The binder covers a patch of β-strands and adjoining loops on a bacterial DNA-binding protein of the MmcQ/YjbR family, a surface that mixes aromatic and aliphatic side chains with charged ones. The binder is a 125-residue nanobody, and both chains are numbered sequentially, without an antibody numbering scheme.

Target: MSFSGATEEVQWEDHLLFKVGGKIFVISALDNTAENMMSMKCDPEIFDELVESEGIVPAPYLAKAKWIAVKKNCRLKPAELKALIKTSYNLVFQKLPKRVKTEIQFPS

Starting nanobody: QVQLQESGGGLVQPGGSLRLSCAASGFDFDIIAIGWFRQAPGKEREFVAASIGPGIKINYADSVKGRFTISTDNAKNTVYLQMNSLNSGDTAVYYCAAADLDNSKSLGGRGYDYWGQGTQVTVSS

The two are predicted to dock like this:
């Protein structure tokens, strides 16, 4: 899966952060003792329905921003998870400053 | 914009307890990580504890596990560090640090965008 301008960094001791334009679009726990495996921005239109699913909850402190957290016991297939991650990337990219979006799409 | 203010430091006897507070302002539920660091005289700043999203993951440095507890009071927009069984190795300036979703600044190289001014903790007999 290709995301233009995406970077990844390990921060906070044991979390893998996926960023575009300096903004986080996925937070992934590397330690298997973390309560929530991944968090990402969700399409507001499906948020309420999606958080009803087993193993998917409103992300703590980020629920008003429509972020979801995915637990180990979720029943998402790999393709479904990839689609949610792609949606998060797109939602975050869309809100980047125009100059930043242009540089990501048309690198000099 | 997040602004951080530490308090609760002071002088304490070995074996004693202190509770540090970190008051956060200027945020609207976009803080994703809050950490505590400390720096003793002549030493580099070191990690103490962090909460990555309330209730998702809490990390402690090995030297403080079982003695220190990080917690939150959302009604006061405050994060706490409860420090028990203090010893002379805990003497340091303690700093609160926070990260938000705009993680383009990484002050101190640890993934935190905002840092407080620090509060002194001194453990002496």

The nanobody meets this patch mainly through its three binding loops, CDR1, CDR2 and CDR3. All structures here are computed, and each change in binding is a model's assessment of the interface, not a measurement. Every step mutates the working design, the best so far, and is compared with it.

## Step 1: positions 59 and 111

With aspartate in place of both Asn59 in CDR2 and Gly111 in CDR3, predicted binding is much weaker. Asn59 hydrogen-bonds to the target's Asp14 and Trp12 backbone, while the Gly111 backbone bonds to Gln11 and Trp12. The variant cannot be placed reliably. Added negative charge near the target's Glu13 and Asp14 may be responsible, though the mutations' effects cannot be separated.

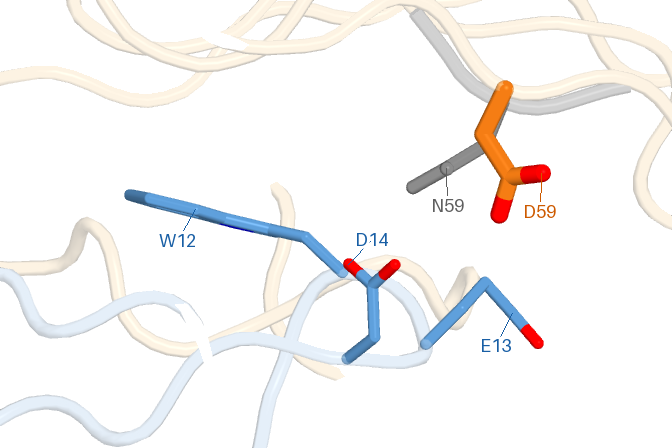
Aspartate in place of Asn59, overlaid on the earlier pose near Trp12, Glu13 and Asp14, with the old side chain gray, the new one orange and target residues blue. Only one of the repeated predictions is pictured each time, with dashes for its possible hydrogen bonds; the text goes by what most predictions agree on, which may be fewer bonds.

## Step 2: position 33

Isoleucine in place of Ala33 in CDR1 gives a predicted loss. The alanine's methyl group rests against the target's Trp12, and the variant's binding mode is uncertain. A larger, branched side chain probably has too little room beside the ring.

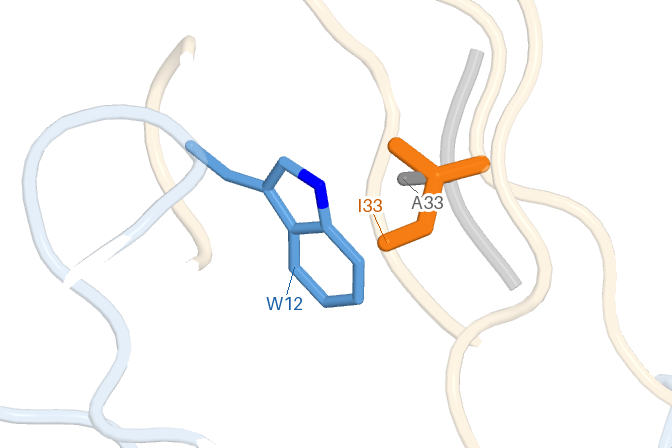
Isoleucine in place of Ala33, overlaid on the earlier pose beside the target's Trp12.

## Step 3: position 57

Arginine in place of Lys57 in CDR2 makes a far poorer predicted binder. The lysine forms salt bridges with the target's Asp14 and Asp31 and lies against His15 and Ala34. Arginine keeps the charge but yields no dependable complex, suggesting that lysine's slimmer shape also matters.

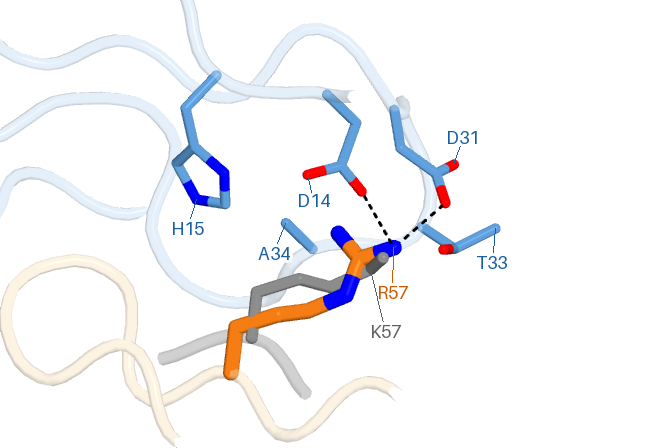
Arginine in place of Lys57, with the target's Asp14, His15, Asp31 and Ala34.

## Step 4: positions 52 and 57

Leucine in place of Ile52 and asparagine in place of Lys57, both in CDR2, bring a large predicted loss. Ile52 sits against the target's Trp12 and His15, and the model finds no convincing arrangement for the variant. Short, neutral asparagine cannot reproduce lysine's salt bridges, but leucine's different branching may also contribute.

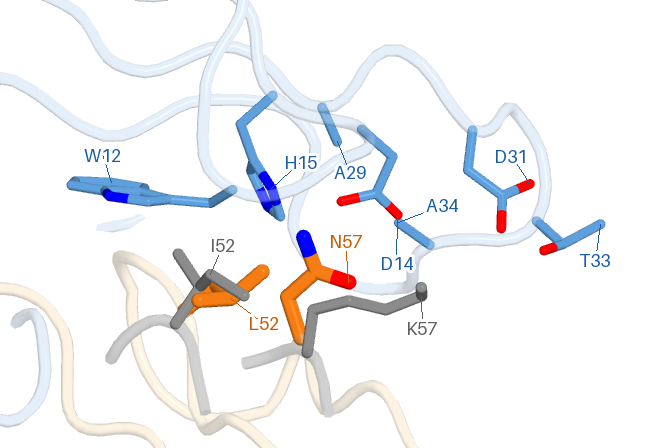
Leucine in place of Ile52 and asparagine in place of Lys57, near the target's Trp12, Asp14, His15 and Asp31.

## Step 5: position 111

The nanobody is predicted to bind much worse with methionine in place of Gly111, and its position on the target becomes uncertain. Glycine brings the CDR3 backbone within hydrogen-bonding distance of the target's Gln11 and Trp12. A side chain may obstruct that approach, which would also fit the aspartate in step 1.

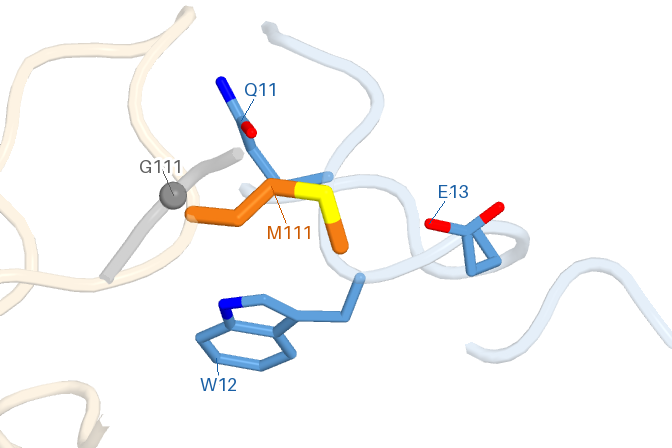
Methionine in place of Gly111, overlaid on the earlier pose near the target's Gln11, Trp12 and Glu13.

## Step 6: positions 109 and 112

Predicted binding falls sharply with alanine in place of Gly109 and histidine in place of Tyr112, both in CDR3. Gly109 only grazes the target's Gln11, whereas Tyr112 leans on Trp12. No reliable complex emerges, and either a stiffer loop or a smaller, more polar ring could be the cause.

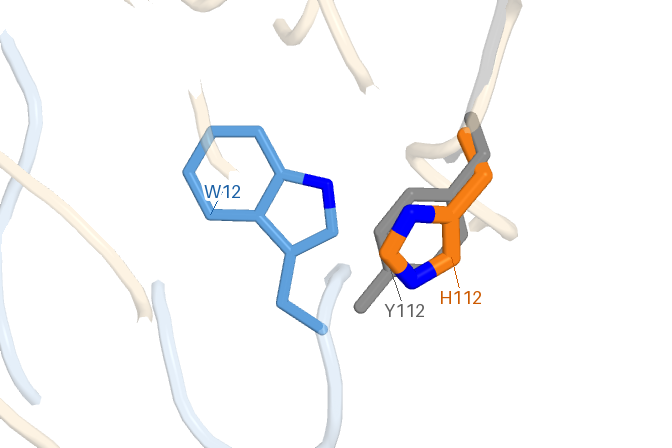
Histidine in place of Tyr112, overlaid on the earlier pose beside the target's Trp12.

## Step 7: positions 56 and 57

Valine in place of Ile56, together with aspartate in place of Lys57, makes a poorer predicted binder. Ile56, in CDR2, contacts the target's Pro60, but the variant's contacts are uncertain. Reversing the charge that faces the target's Asp14 and Asp31 is a plausible cause, although valine is not tested alone.

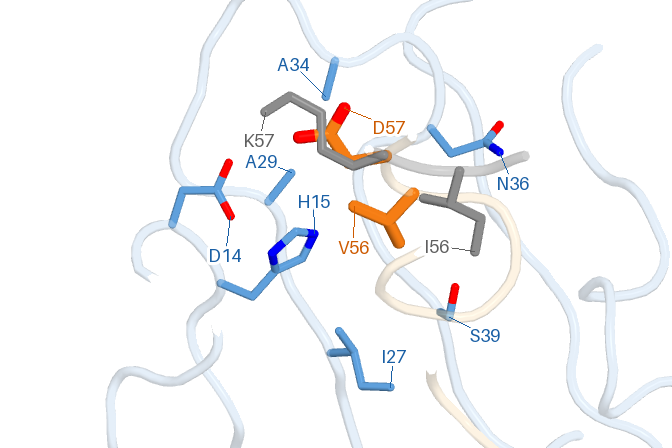
Valine in place of Ile56 and aspartate in place of Lys57, near the target's Asp14, His15 and Ala34.

## Step 8: position 101

With isoleucine in place of Leu101 in CDR3, predicted binding is weaker. Leucine nestles against the target's Leu62 and Trp67 while its backbone pairs with that of Ile24. The variant has no well-defined placement; branching next to the backbone may fit this hydrophobic site less well.

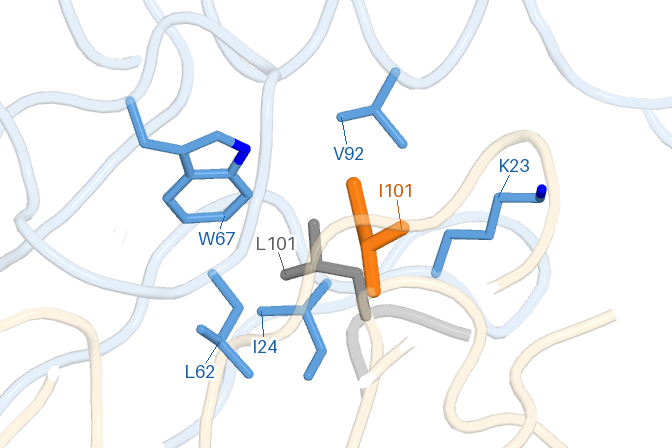
Isoleucine in place of Leu101, with the target's Ile24, Leu62 and Trp67.

## Step 9: position 56

Serine in place of Ile56 gives a predicted gain. The residue trades contact with the target's Pro60 for contact with Glu35, and the backbone of the binder's Pro54 gains a hydrogen bond to the target's Ser39. A small polar residue may let CDR2 settle better, even though the binder's Leu101, Asn103 and Ser104 lose backbone bonds to the target's Ile24 and Gly22. Ser56 enters the working design.

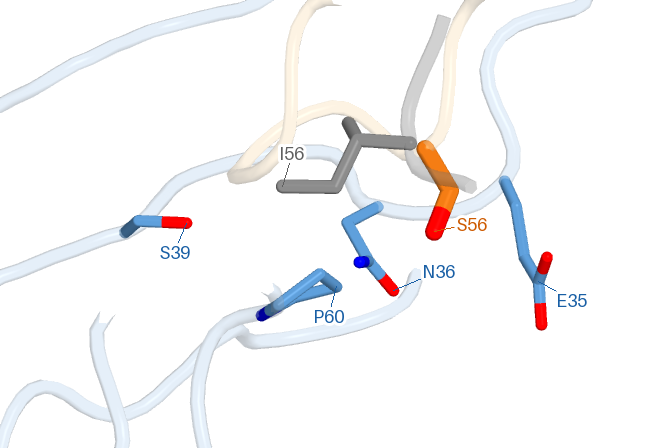
Serine in place of Ile56, with the target's Glu35, Asn36, Ser39 and Pro60.

## Step 10: positions 32 and 57

Lysine in place of Ile32 in CDR1 and tyrosine in place of Lys57 make predicted binding far weaker. Ile32 lies against the target's Trp12 and Leu62, and Lys57 still pairs with its aspartates. The variant, which has no trustworthy pose, both puts a charge at a hydrophobic contact and removes one from an acidic site. Either could be costly.

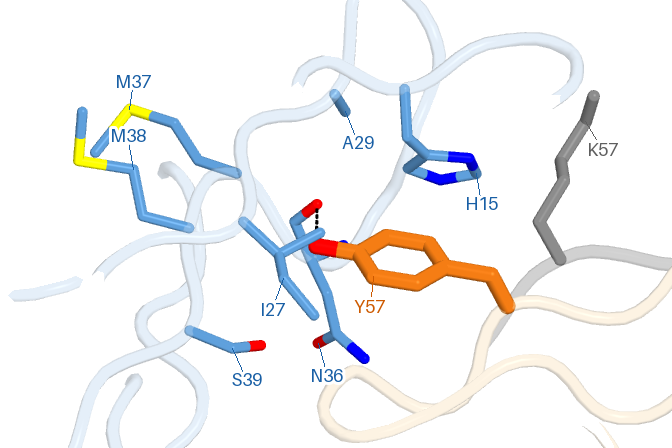
Tyrosine in place of Lys57, near the target's His15, Ile27, Ala29 and Asn36.

## Step 11: position 55

With serine in place of Gly55 in CDR2, the nanobody is a better predicted binder. Serine keeps glycine's backbone bond to the target's Glu35, adds another to Asn36, and both touches and hydrogen-bonds to His15. These additions probably anchor the loop. Elsewhere, the binder's Pro54 gains contact with Leu62 but loses its bond to Ser39, and Gly111 bonds to the target's Gln11 as Asn103 releases it. Ser55 is carried forward.

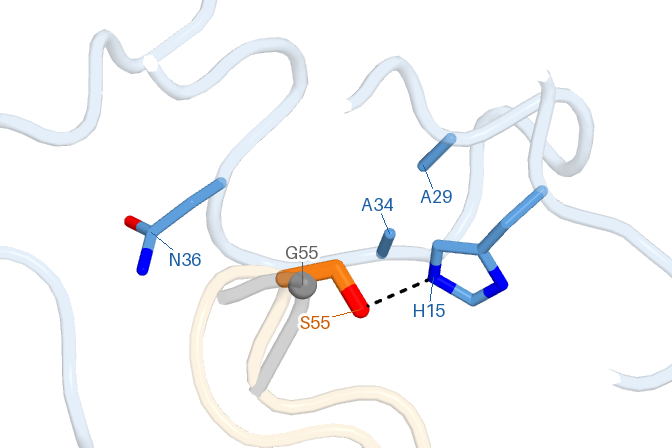
Serine in place of Gly55, with the target's His15, Ala29, Ala34 and Asn36.

## Step 12: position 51

A large predicted loss follows from proline in place of Ser51 in CDR2. Serine hydrogen-bonds to the target's Tyr61, and the variant cannot be positioned with confidence. Proline lacks a polar side chain and restricts the backbone, so it may both remove that bond and distort the loop.

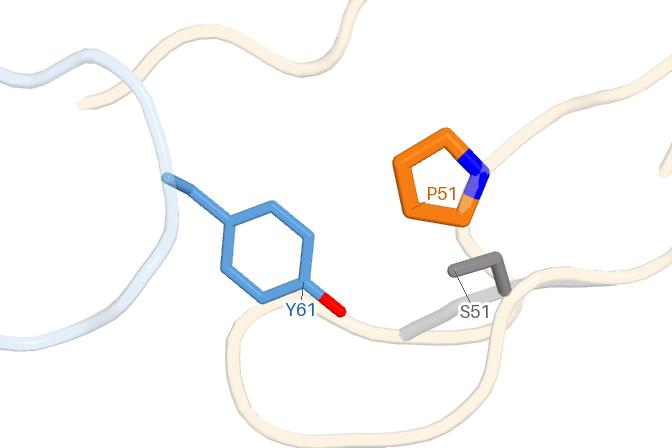
Proline in place of Ser51, beside the target's Tyr61.

## Step 13: positions 31 and 56

A variant with glutamate in place of Ile31 in CDR1 and arginine in place of Ser56 is predicted to bind far worse. Ile31 only brushes the target's Tyr61 and Leu62, while Ser56 contacts Glu35. Arginine could in principle pair with that glutamate, yet no credible complex forms. Its bulk may be unsuitable, but the contacts do not show which mutation is responsible.

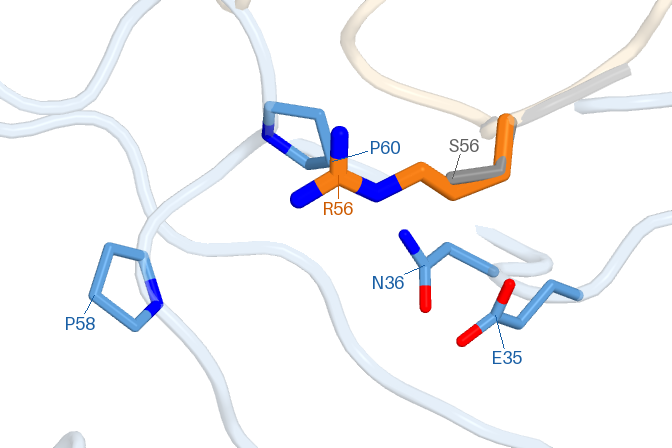
Arginine in place of Ser56, overlaid on the earlier pose near the target's Glu35, Asn36 and Pro60.

## Step 14: positions 31 and 51

Predicted binding is stronger with aspartate in place of Ile31 and asparagine in place of Ser51. The binder's new Asp31 remains marginal, just reaching the target's Tyr61, and Asn51 preserves the hydrogen bond to that tyrosine. The clearer change is in CDR3, where Leu101 regains its backbone bond to the target's Ile24, and Asn103 and Ser104 regain theirs to Gly22. This may explain the gain, though neither mutation can be credited alone. Both join the working design.

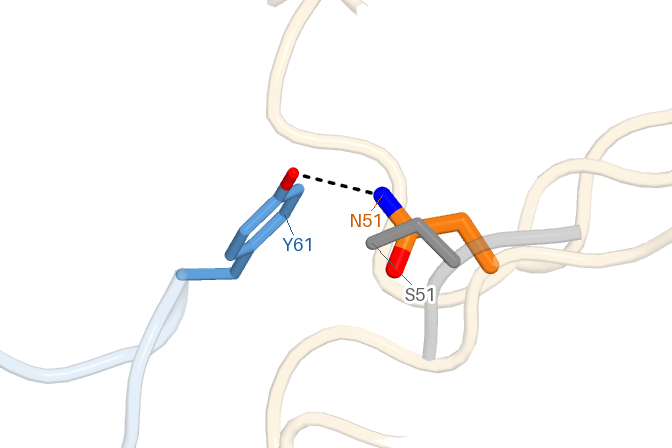
Asparagine in place of Ser51, beside the target's Tyr61.

## Step 15: position 32

Tyrosine in place of Ile32 makes a much poorer predicted binder, with no dependable placement. Isoleucine fits against the target's Trp12 and Leu62. The site appears to suit a compact nonpolar side chain better than a broad ring or, possibly, the lysine of step 10.

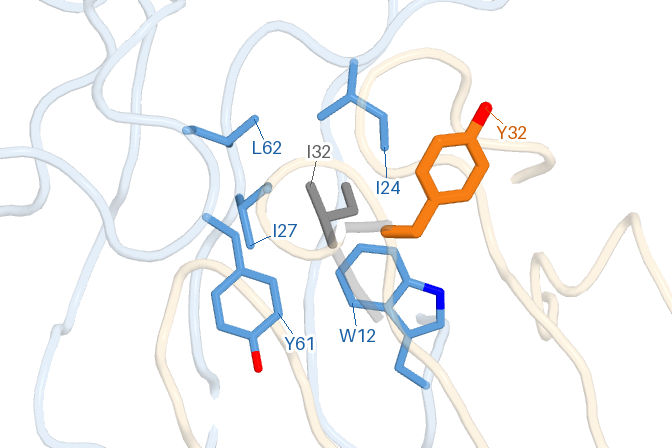
Tyrosine in place of Ile32, overlaid on the earlier pose near the target's Trp12, Tyr61 and Leu62.

## Step 16: position 102

Leucine in place of Asp102 in CDR3 produces a large predicted loss. Aspartate lies against the target's Lys23, whereas the new leucine takes over Leu101's contacts with Ile24, Leu62 and Trp67. Leu101 moves onto Trp12, and the binder's Ile32 and Ala33 lose that ring, with Ile32 also leaving Leu62. The loop seems to slip by one residue, and a new salt bridge from the binder's Asp30 to the target's Lys64 does not compensate.

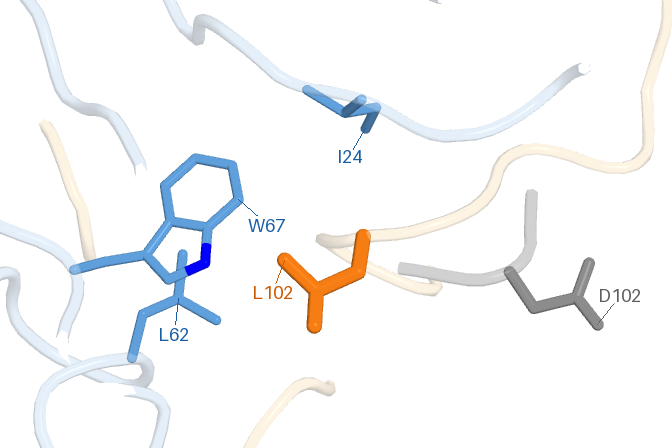
Leucine in place of Asp102, with the old binder overlaid on the new pose near the target's Ile24, Leu62 and Trp67.

## Step 17: position 101

With valine in place of Leu101, predicted binding is much weaker. The nanobody shifts, and valine keeps contact with the target's Leu62 but loses Trp67 and the backbone bond to Ile24. The binder's Asn103 and Ser104 also lose their bonds to Gly22, as does Gly111 to Gln11. Like isoleucine, valine branches next to the backbone, suggesting that this site needs leucine's shape and reach.

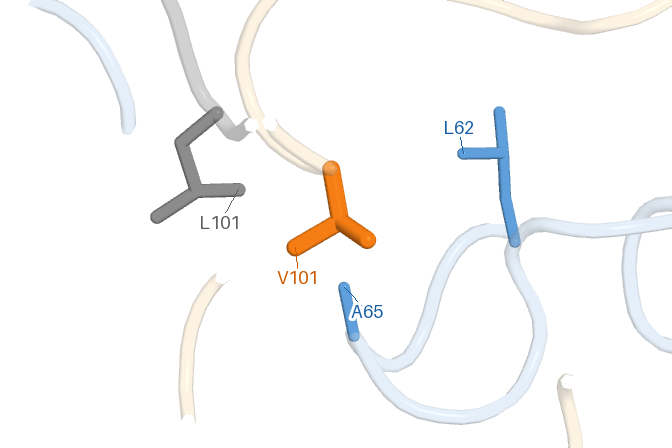
Valine in place of Leu101, with the old binder overlaid on the new pose near the target's Leu62 and Ala65.

## Step 18: position 55

The design is predicted to bind much worse with asparagine in place of Ser55. Serine bonds to the target's His15 and to the backbone of Glu35 and Asn36, while the variant's arrangement is unresolved. A space that accepts glycine and favors serine may be too tight for an amide.

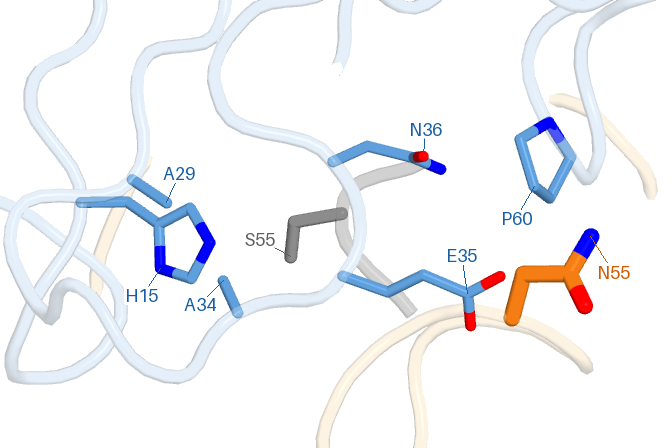
Asparagine in place of Ser55, overlaid on the earlier pose near the target's His15, Glu35 and Asn36.

## Step 19: position 54

Serine in place of Pro54 in CDR2 gives a large predicted loss. Proline rests on the target's Ile27 and Leu62, and its backbone bonds to Asn36. The variant lacks a reliable pose, perhaps because serine offers less nonpolar surface and leaves the loop more flexible.

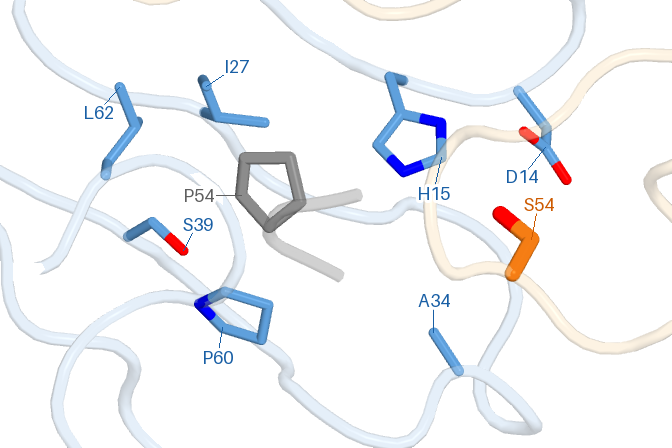
Serine in place of Pro54, overlaid on the earlier pose near the target's His15, Ile27 and Leu62.

## The resulting design

The best design is the one from step 14, carrying aspartate in place of Ile31, asparagine in place of Ser51, and serine in place of both Gly55 and Ile56. It is predicted to bind far better than the starting nanobody, and its interface is modelled with confidence.

Final nanobody: QVQLQESGGGLVQPGGSLRLSCAASGFDFDDIAIGWFRQAPGKEREFVAANIGPSSKINYADSVKGRFTISTDNAKNTVYLQMNSLNSGDTAVYYCAAADLDNSKSLGGRGYDYWGQGTQVTVSS

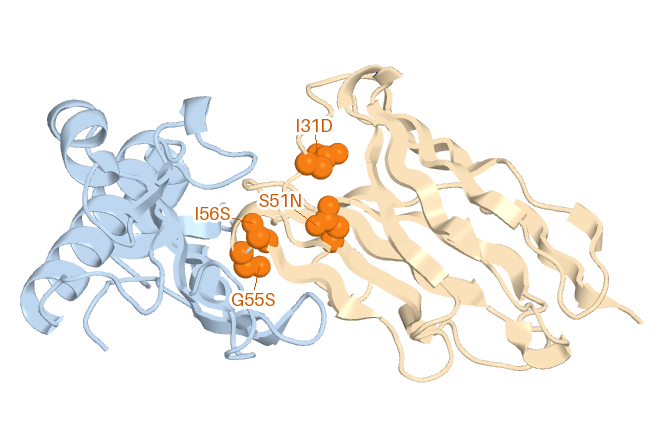
The whole final complex, with the target pale blue, the binder pale orange and side chains that differ from the start as orange spheres.

## What the target wants from a binder

The predictions favor closely fitted packing around the target's Trp12, supplied by the binder's Ile32, Ala33, Ile52, Ala99 and Tyr112. In CDR3, they favor leucine at 101 against the target's Leu62 and Trp67, aspartate at 102 beside Lys23, backbone pairing with Gly22 and Ile24, and glycine at 111 next to Gln11 and Trp12.

In CDR2, the predictions favor a hydrogen-bonding side chain at 51 for the target's Tyr61, proline at 54 against Ile27 and Leu62, and small polar serines at 55 and 56 beside His15, Glu35 and Asn36. Lysine at 57 suits the target's Asp14 and Asp31, and even arginine does not replace it.

The changes to avoid are added bulk at binder positions 32, 33, 55 and 111, branching next to the backbone at 101, a competing leucine at 102, proline at 51, and giving up Pro54 or Lys57.